# Minibinder mutations against lipoprotein LpqN

The target is lipoprotein LpqN from Micrococcales.

Target sequence: MTTVQFPSQDFPAPPALAFECPEGWRPLTNVATQLAVGKEVPEGQFRPNVIAVVTRVRSTYSLDDAIREVTEALTPLDGYAEVGRETTEVDGRTMFRIEVTFSDPHGATMAQAIRLFVLDRGPVRDLVQLTGSCLAPQVESTWPEIRAIQASLRITDGEA

Starting binder sequence: SRYHLILVAVAQDKQGESPDDLIFVFRIDDDDVPDDEDNIRYLIKTSEGDEMIMTREEVKEYLKKADE

A model of the two together, with the target as the first chain:
């Protein structure tokens, strides 16, 4: 007799995630992702947002793999430009971040800030991707808020 | 499968109360599928909770319709 269960040693619980939801922002609970917040904006304006997605991957998957995959997804976008990228250590974890701009379907310039972490969970790994988005006219007021939300991320093992 | 958010779009069609007119496009990475344009698939998530898997051409058409 063999029992297979989740969570377990072979199928670890997903990570628990938290980041700040500053004044003027609210949770976006209609988006079926792990975590999302959006900025309160006047009707008709694009809503700036920060979204976290967690994907379970094989134990051989590396941060370099994630960087390659994300950059390959971004570079074909119309009007693509890379503002900058950095790999650094945050709370003992290696983090990659990249900031880019590209044209959305309406012709407006979208700015995105992406952060990647690969978490070793033993038999598997978990890829955490933070993506913050706003339009170019919103950058001056909103970009600092997006960076602050992303910088506030805390990752734990998901134990209750 | 892995999902990378590559685009956020706004659906323009509707009754005003919706701060939830966002369309999120994720590229799906599958190790067993060759990396050419015909094999790449995209996961579309809407702020209303819809989820759809599309080809690149279907995403283009979907986003054009969301603009009407």
């Amino acid at each position: 007799m063999t029992t297979v269960q989740f969570p377990s040693q072979d199928f670890p619980a997903p990570p628990a995630l938290a980041f700040e939801c500053p004044e003027g922002w609210r949770p976006l609970t209609n988006v079926a992702t792990q975590l999302a917040v959006g900025k309160e904006v006047p009707e008709g304006q694009f809503r700036p947002n920060v979204i976290a997605v967690v994907t379970r991957v094989r134990s051989t998957y590396s941060l370099d793999d994630a960087i390659r995959e994300v950059t390959e997804a971004l570079t074909p976008l119309d009007g693509y430009a890379e503002v900058g990228r950095e790999t650094t250590e945050v709370d003992g974890r290696t983090m990659f971040r990249i900031e880019v701009t590209f044209s959305d379907p309406h012709g407006a310039t979208m700015a995105q800030a992406i952060r990647l972490f690969v978490l070793d969970r033993g038999p598997v790994r978990d890829l955490v991707q933070l993506t913050g988005s706003c339009l170019a006219p919103q950058v001056e007021s909103t970009w600092p808020e997006i960076r602050a939300i992303q910088a506030s991320l805390r990752i734990t093992d998901g134990e209750a | 499968s892995r999902y990378h958010l590559i685009l956020v779009a706004v659906a323009q069609d509707k009754q005003g109360e919706s701060p939830d007119d966002l369309i999120f496009v994720f590229r799906i990475d599958d190790d067993d599928v060759p990396d050419d344009e015909d094999n790449i698939r995209y996961l579309i998530k809407t702020s209303e909770g819809d989820e759809m898997i599309m080809t690149r051409e279907e995403v283009k058409e979907y986003l054009k319709k969301a603009d009407e």

All structures and outcomes here are computed predictions, not measurements, and real binding may differ.

## Round 1: E17R and L22K

Q: What happens with E17R in a binder loop and L22K in strand 2?

A: The variant ranks lower than the start, which remains the best design so far. Binder Glu17 has no steady partner, while Leu22 grazes target Arg47 and Asn49. A lysine there might repel Arg47, but the variant cannot be placed reliably on the target.

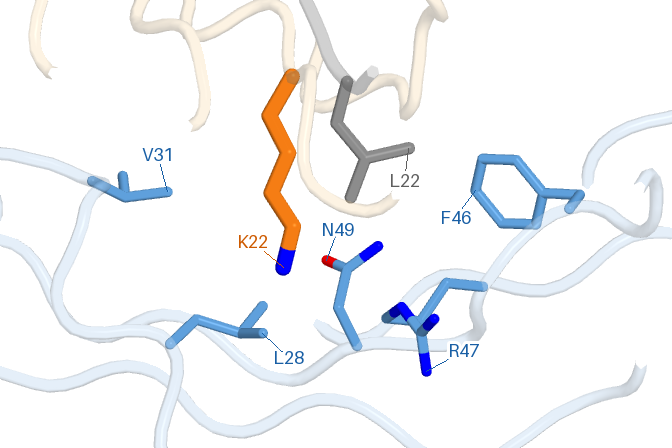
L22K overlaid on the earlier pose, with the old side chain gray, the new one orange and target residues, including Arg47 and Asn49, blue. Dashes in these pictures mark polar contacts in a single prediction; the description keeps to bonds found in a majority of the models.

## Round 2: V33D and D67N

Q: How do V33D in a loop and D67N in the helix fare?

A: They come out behind the start in the prediction and are dropped. Binder Val33 makes no lasting contact, whereas Asp67 rests against target His106 and hydrogen-bonds to it. Asparagine can also form hydrogen bonds, and with the new pose uncertain, the contacts do not explain the result.

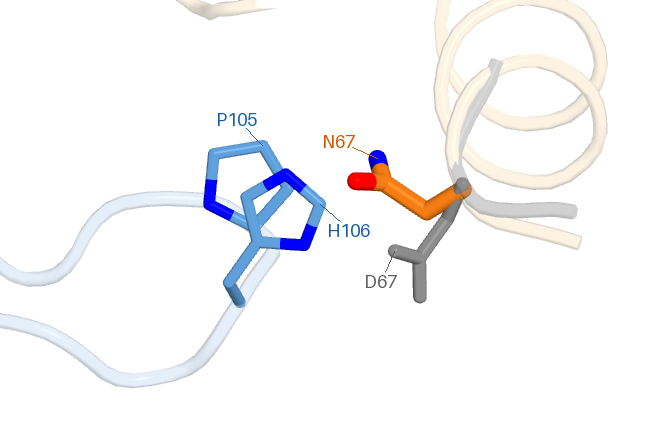
D67N overlaid on the earlier pose, with target Pro105 and His106.

## Round 3: I6L and V8M

Q: What follows from I6L and V8M, both in strand 1?

A: The pair ranks lower, so the start stays. Binder Ile6 originally meets target Ala73, and binder Val8 meets target Phe46. Both mutations remove beta-branched side chains, which generally suit strands. That may matter, although the new contacts are unresolved.

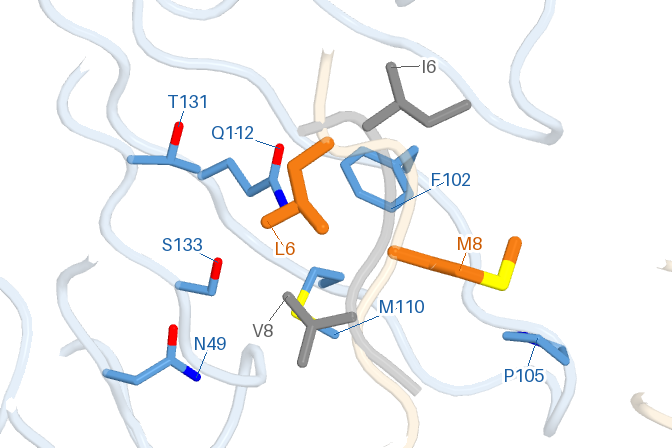
I6L and V8M on the earlier pose, with target Met110, Gln112 and Thr131.

## Round 4: H4Y and V10I

Q: Where do H4Y and V10I in strand 1 leave the design?

A: It comes out behind, and neither mutation is kept. Binder His4 hydrogen-bonds to target Glu69 and Gln129 and touches Val70, while binder Val10 lies against target Phe46. Larger side chains may crowd these sites, but there is no dependable pose to confirm it.

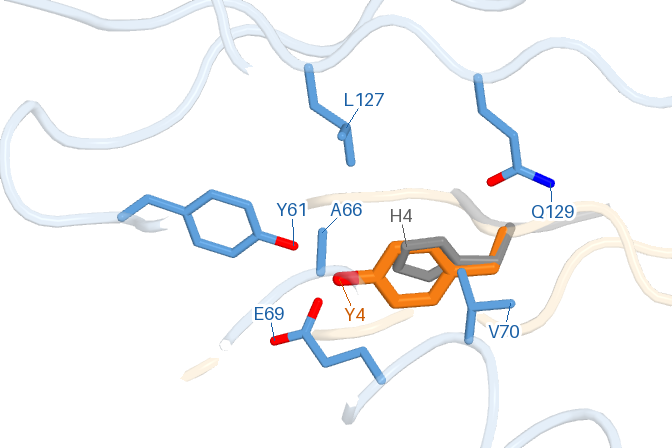
H4Y on the earlier pose, with target Glu69, Val70 and Gln129.

## Round 5: E17F and P19R

Q: What do the loop mutations E17F and P19R do?

A: Together they rank lower than the start and are set aside. Binder Glu17 has no stable contact, but Pro19 sits against target Arg26 and makes a backbone hydrogen bond to target Arg47. The variant's placement is unclear; plausibly, another arginine is unwelcome beside those positive charges.

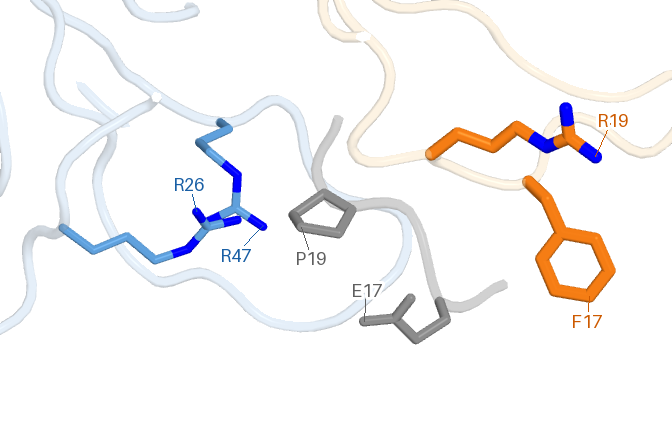
P19R and E17F on the earlier pose, with target Arg26 and Arg47.

## Round 6: V10L and T46Y

Q: How does the design respond to V10L in strand 1 and T46Y in strand 3?

A: It ranks lower, leaving the start in place. Binder Val10 contacts target Phe46, and binder Thr46 skims target Asn30 and Val31. Both replacements add bulk that may fit poorly, though neither can be positioned with confidence.

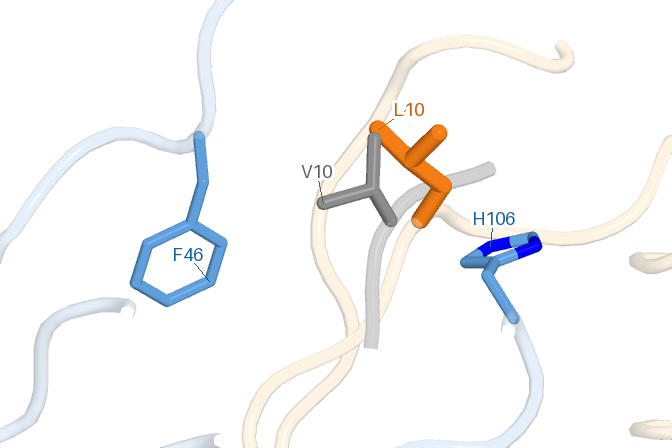
V10L on the earlier pose, with target Phe46 and His106.

## Round 7: V8T and E51I

Q: What comes of V8T in strand 1 with E51I in strand 4?

A: This combination comes out behind the start and is discarded. Binder Glu51 only brushes target Ala32, while binder Val8 leans on target Phe46. Threonine keeps valine's shape but introduces a hydroxyl, perhaps a poor match for an aromatic neighbor. The resulting arrangement is uncertain.

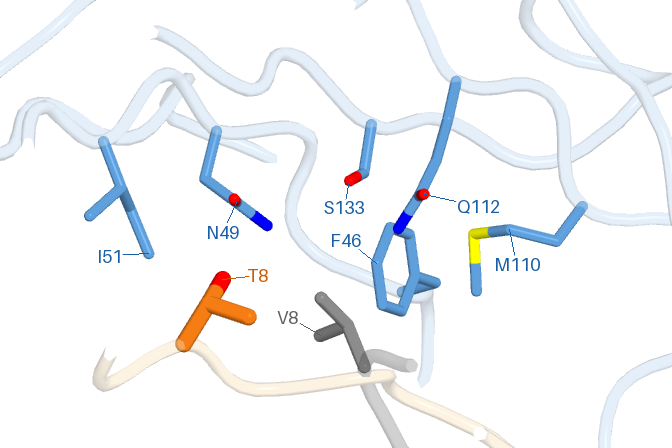
V8T on the earlier pose, with target Phe46, Asn49 and Ile51.

## Round 8: Q12N and P19D

Q: How do Q12N in strand 1 and P19D in a loop compare with the start?

A: They rank lower and are not retained. Binder Gln12 has no regular partner, and the variant yields no trustworthy contacts. Aspartate might seem suited to target Arg26 and Arg47, yet variants with either charge at binder position 19 fall behind. Proline's hold on the loop's shape may matter more.

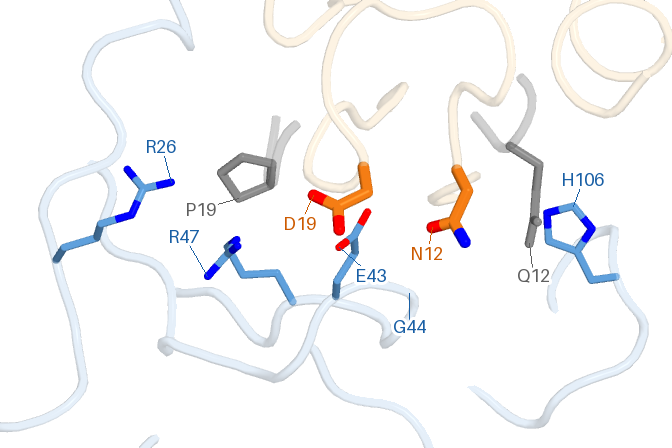
Q12N and P19D on the earlier pose, with target Arg26, Glu43 and Arg47.

## Round 9: D20Y and L22N

Q: What is the effect of D20Y in a loop and L22N in strand 2?

A: The prediction puts them behind, so the start carries on. Tyrosine cannot reproduce the salt bridge from binder Asp20 to target Arg26, and asparagine replaces the hydrophobic binder Leu22 near target Asn49. Either loss could contribute, but the new pose is too doubtful to tell.

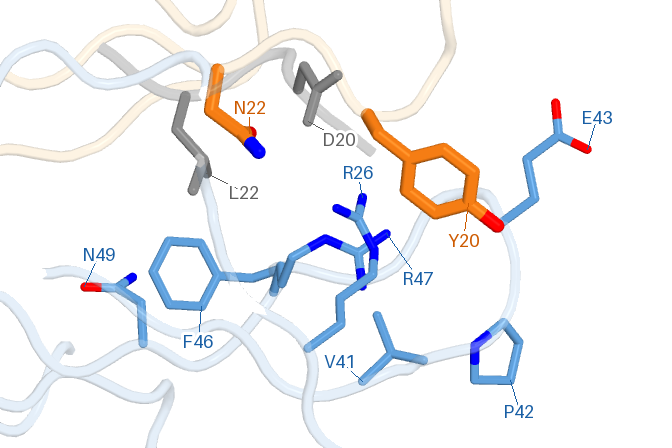
D20Y and L22N on the earlier pose, with target Arg26, Arg47 and Asn49.

## Round 10: V8L and R27F

Q: What about V8L in strand 1 with R27F in strand 2?

A: The variant ranks lower than the start and is dropped. Binder Arg27 touches target Ala73 and hydrogen-bonds to the backbone of target Glu72, a bond that a phenyl ring cannot supply. Leucine may also fit differently from valine beside target Phe46. No reliable pose separates these possibilities.

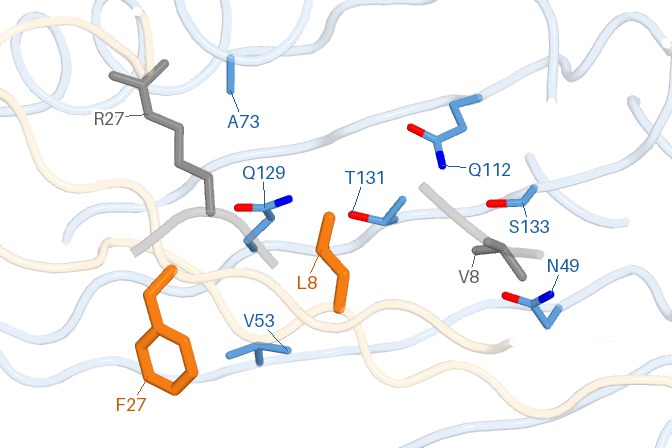
V8L and R27F on the earlier pose, with target Ala73, Gln112 and Thr131.

## Round 11: D31Q and G49V

Q: How do D31Q in a loop and G49V in strand 4 perform?

A: They come out behind, and the start stands. Binder Asp31 forms a salt bridge with target Arg58 but also lies near the negative target Glu69, so glutamine removes both attraction and repulsion. Binder Gly49, just reaching target Asn30, may lack room for valine. Where the new side chains settle is unknown.

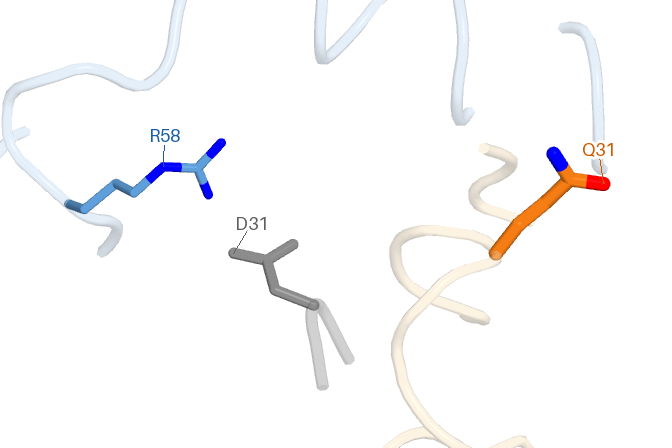
D31Q on the earlier pose, with target Arg58.

## Round 12: H4Y and S47Y

Q: What happens when H4Y is paired with the loop mutation S47Y?

A: The design ranks lower than the start, and both are left out. Binder Ser47 has only a glancing contact with target Asn30 and Val31, and the variant's pose is unsettled. Both H4Y variants trail, suggesting that histidine better suits target Glu69, although neither tests H4Y alone.

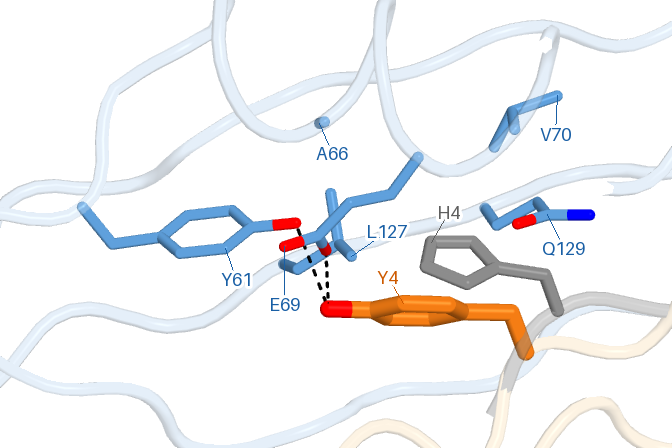
H4Y with target Tyr61, Glu69, Val70 and Gln129.

## Round 13: Y3W and D20T

Q: Where do Y3W in strand 1 and D20T in a loop place the design?

A: It comes out behind the start, which is kept. Binder Tyr3 lightly touches target Thr55 and Gln129, and the new contacts cannot be assigned. Like D20Y, D20T removes the charge that pairs with target Arg26, a possible shared cause.

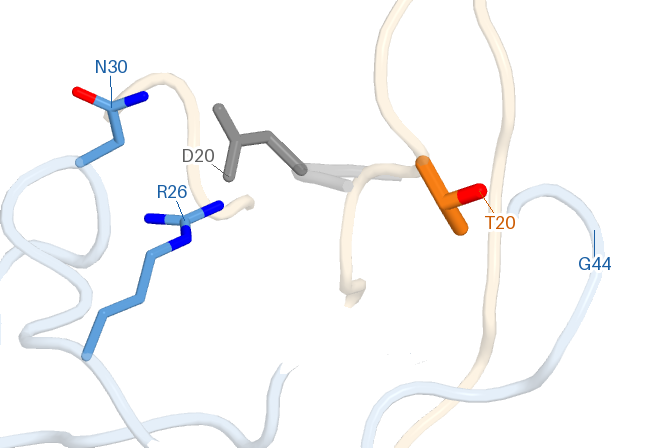
D20T on the earlier pose, with target Arg26, Asn30 and Gly44.

## Round 14: L22E and E51K

Q: What results from L22E in strand 2 and E51K in strand 4?

A: The pair ranks lower than the start and goes no further. Binder Leu22 and Glu51 make only marginal contacts, near target Arg47 and Ala32 respectively, and the variant has no convincing placement. Lysine, asparagine and glutamate at position 22 all accompany losses, hinting at a hydrophobic preference.

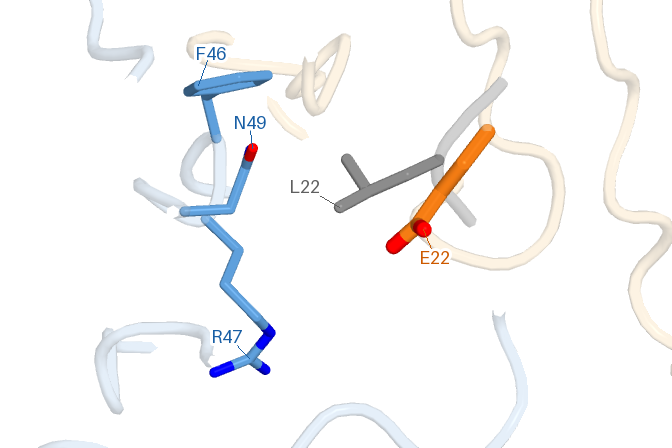
L22E on the earlier pose, with target Phe46, Arg47 and Asn49.

## Round 15: F24L and D67M

Q: How do F24L in strand 2 and D67M in the helix fare?

A: They come out ahead of the start in the prediction, and both enter the best design so far. Binder Phe24 contacts target Val31 and Ile51; the smaller leucine keeps Ile51 and trades Val31 for Ala32 and Thr33. At binder position 67, methionine gives up aspartate's hydrogen bond to target His106 and lies against target Pro105.

The pose shifts. Binder Val8 gains target Ile51 and Thr131, and binder Lys64 gains a backbone hydrogen bond to target His106. Binder Asp29 and Asp31 ease away from target Glu69, while binder Lys45 loses its bond to the backbone of target Ala32. Hydrophobic fit and reduced repulsion may both help, but neither mutation can be credited alone.

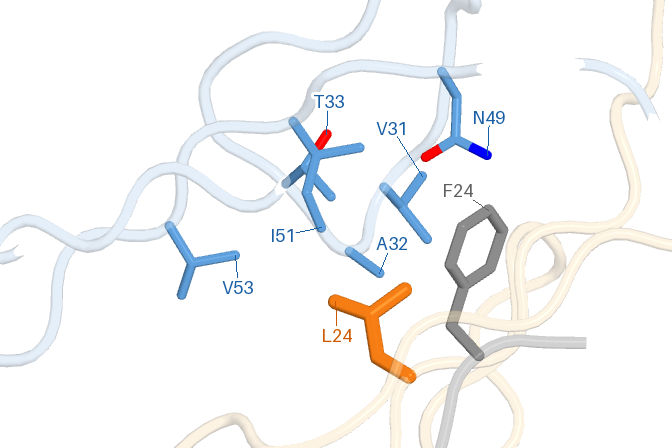
F24L with target Val31, Ala32, Thr33 and Ile51.

## Round 16: D29F and M67A

Q: What do D29F in strand 2 and M67A in the helix do?

A: The variant ranks far higher than the best design so far and replaces it, retaining Leu24. Binder Asp29 holds a negative charge near target Glu69, whereas phenylalanine nestles against Glu69, Glu72 and Ala73 on the target helix. Binder Ala67 touches target His106 in place of methionine's contact with Pro105.

As the binder moves, its His4 regains contact with target Val70 and a hydrogen bond to Gln129, and its Leu5 gains a backbone hydrogen bond to target Thr131. Binder Val8 loses target Ile51 and Thr131, and binder Leu24 loses target Thr33. Exchanging charge repulsion for nonpolar contact is a plausible explanation, though the two mutations are not tested separately.

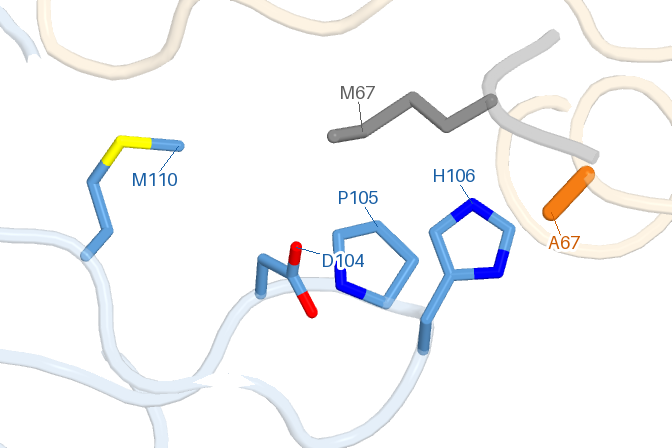
M67A with target Asp104, Pro105, His106 and Met110.

## Round 17: R56F and K64R

Q: What follows from the helix mutations R56F and K64R?

A: They come out ahead of the best design so far, and both are kept. Binder Arg56 scarcely reaches target Pro76, while phenylalanine sits against it, as aromatic rings often do with proline. Binder Lys64 by now has no steady contact; arginine lies along target Pro105 and makes a backbone hydrogen bond to target His106.

The pose adjusts again. Binder His4 takes over target Val57 and Tyr61 from binder Arg2, which also leaves the like-charged target Arg58, and binder Ile6 gains target Glu69. Engaging both target loops may steady the binder, but each mutation's share is unknown.

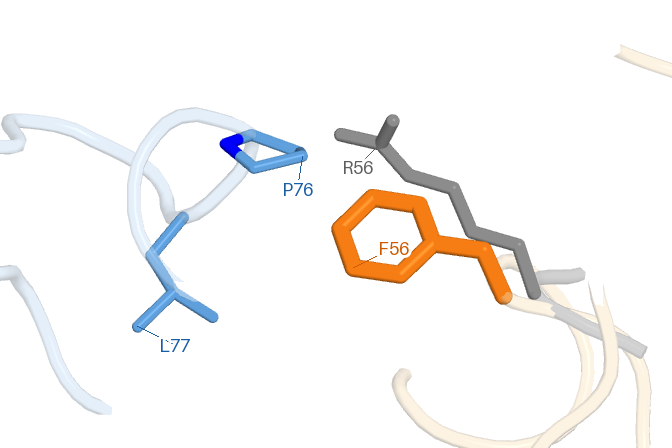
R56F with target Pro76 and Leu77.

## The final design: F24L, D29F, R56F, K64R and D67A

The round 17 design is the best overall. It ranks far higher than the start and has a confidently predicted interface.

Final sequence: SRYHLILVAVAQDKQGESPDDLILVFRIFDDDVPDDEDNIRYLIKTSEGDEMIMTFEEVKEYLRKAAE

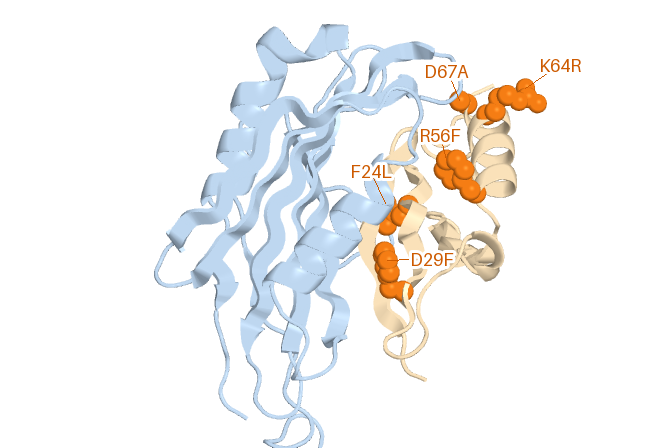
The final complex, with the target pale blue, the binder pale orange and side chains that differ from the start as orange spheres.

## What LpqN wants from a binder

The predictions favor a largely hydrophobic face on binder strands 1 and 2. Binder Ile6, Val8 and Phe29 cover the target's helical stretch around Glu69, Val70 and Ala73. Binder Val10, Leu22, Leu24 and Phe26 meet a patch formed by target Leu28, Val31, Ile51 and Val53. On the binder helix, the favored combination is an aromatic residue at 56 for target Pro76, arginine at 64 for target Pro105 and His106, and alanine at 67.

Polar contacts complete the modelled interface. Binder Leu5, Leu7 and Val8 make backbone hydrogen bonds to target Thr55, Gln129 and Gln112 respectively, and binder His4 hydrogen-bonds to target Glu69. Salt bridges join binder Asp20 to target Arg26 and Arg47, binder Arg27 to target Glu72, and binder Asp31 to target Arg58.

In the binder, the predictions disfavor a negative charge at 29, polar residues at 22, tyrosine at 4, and the tested replacements of Val8, Val10, Pro19 and Asp20. Because every round changes two residues, these single-position preferences remain inferences.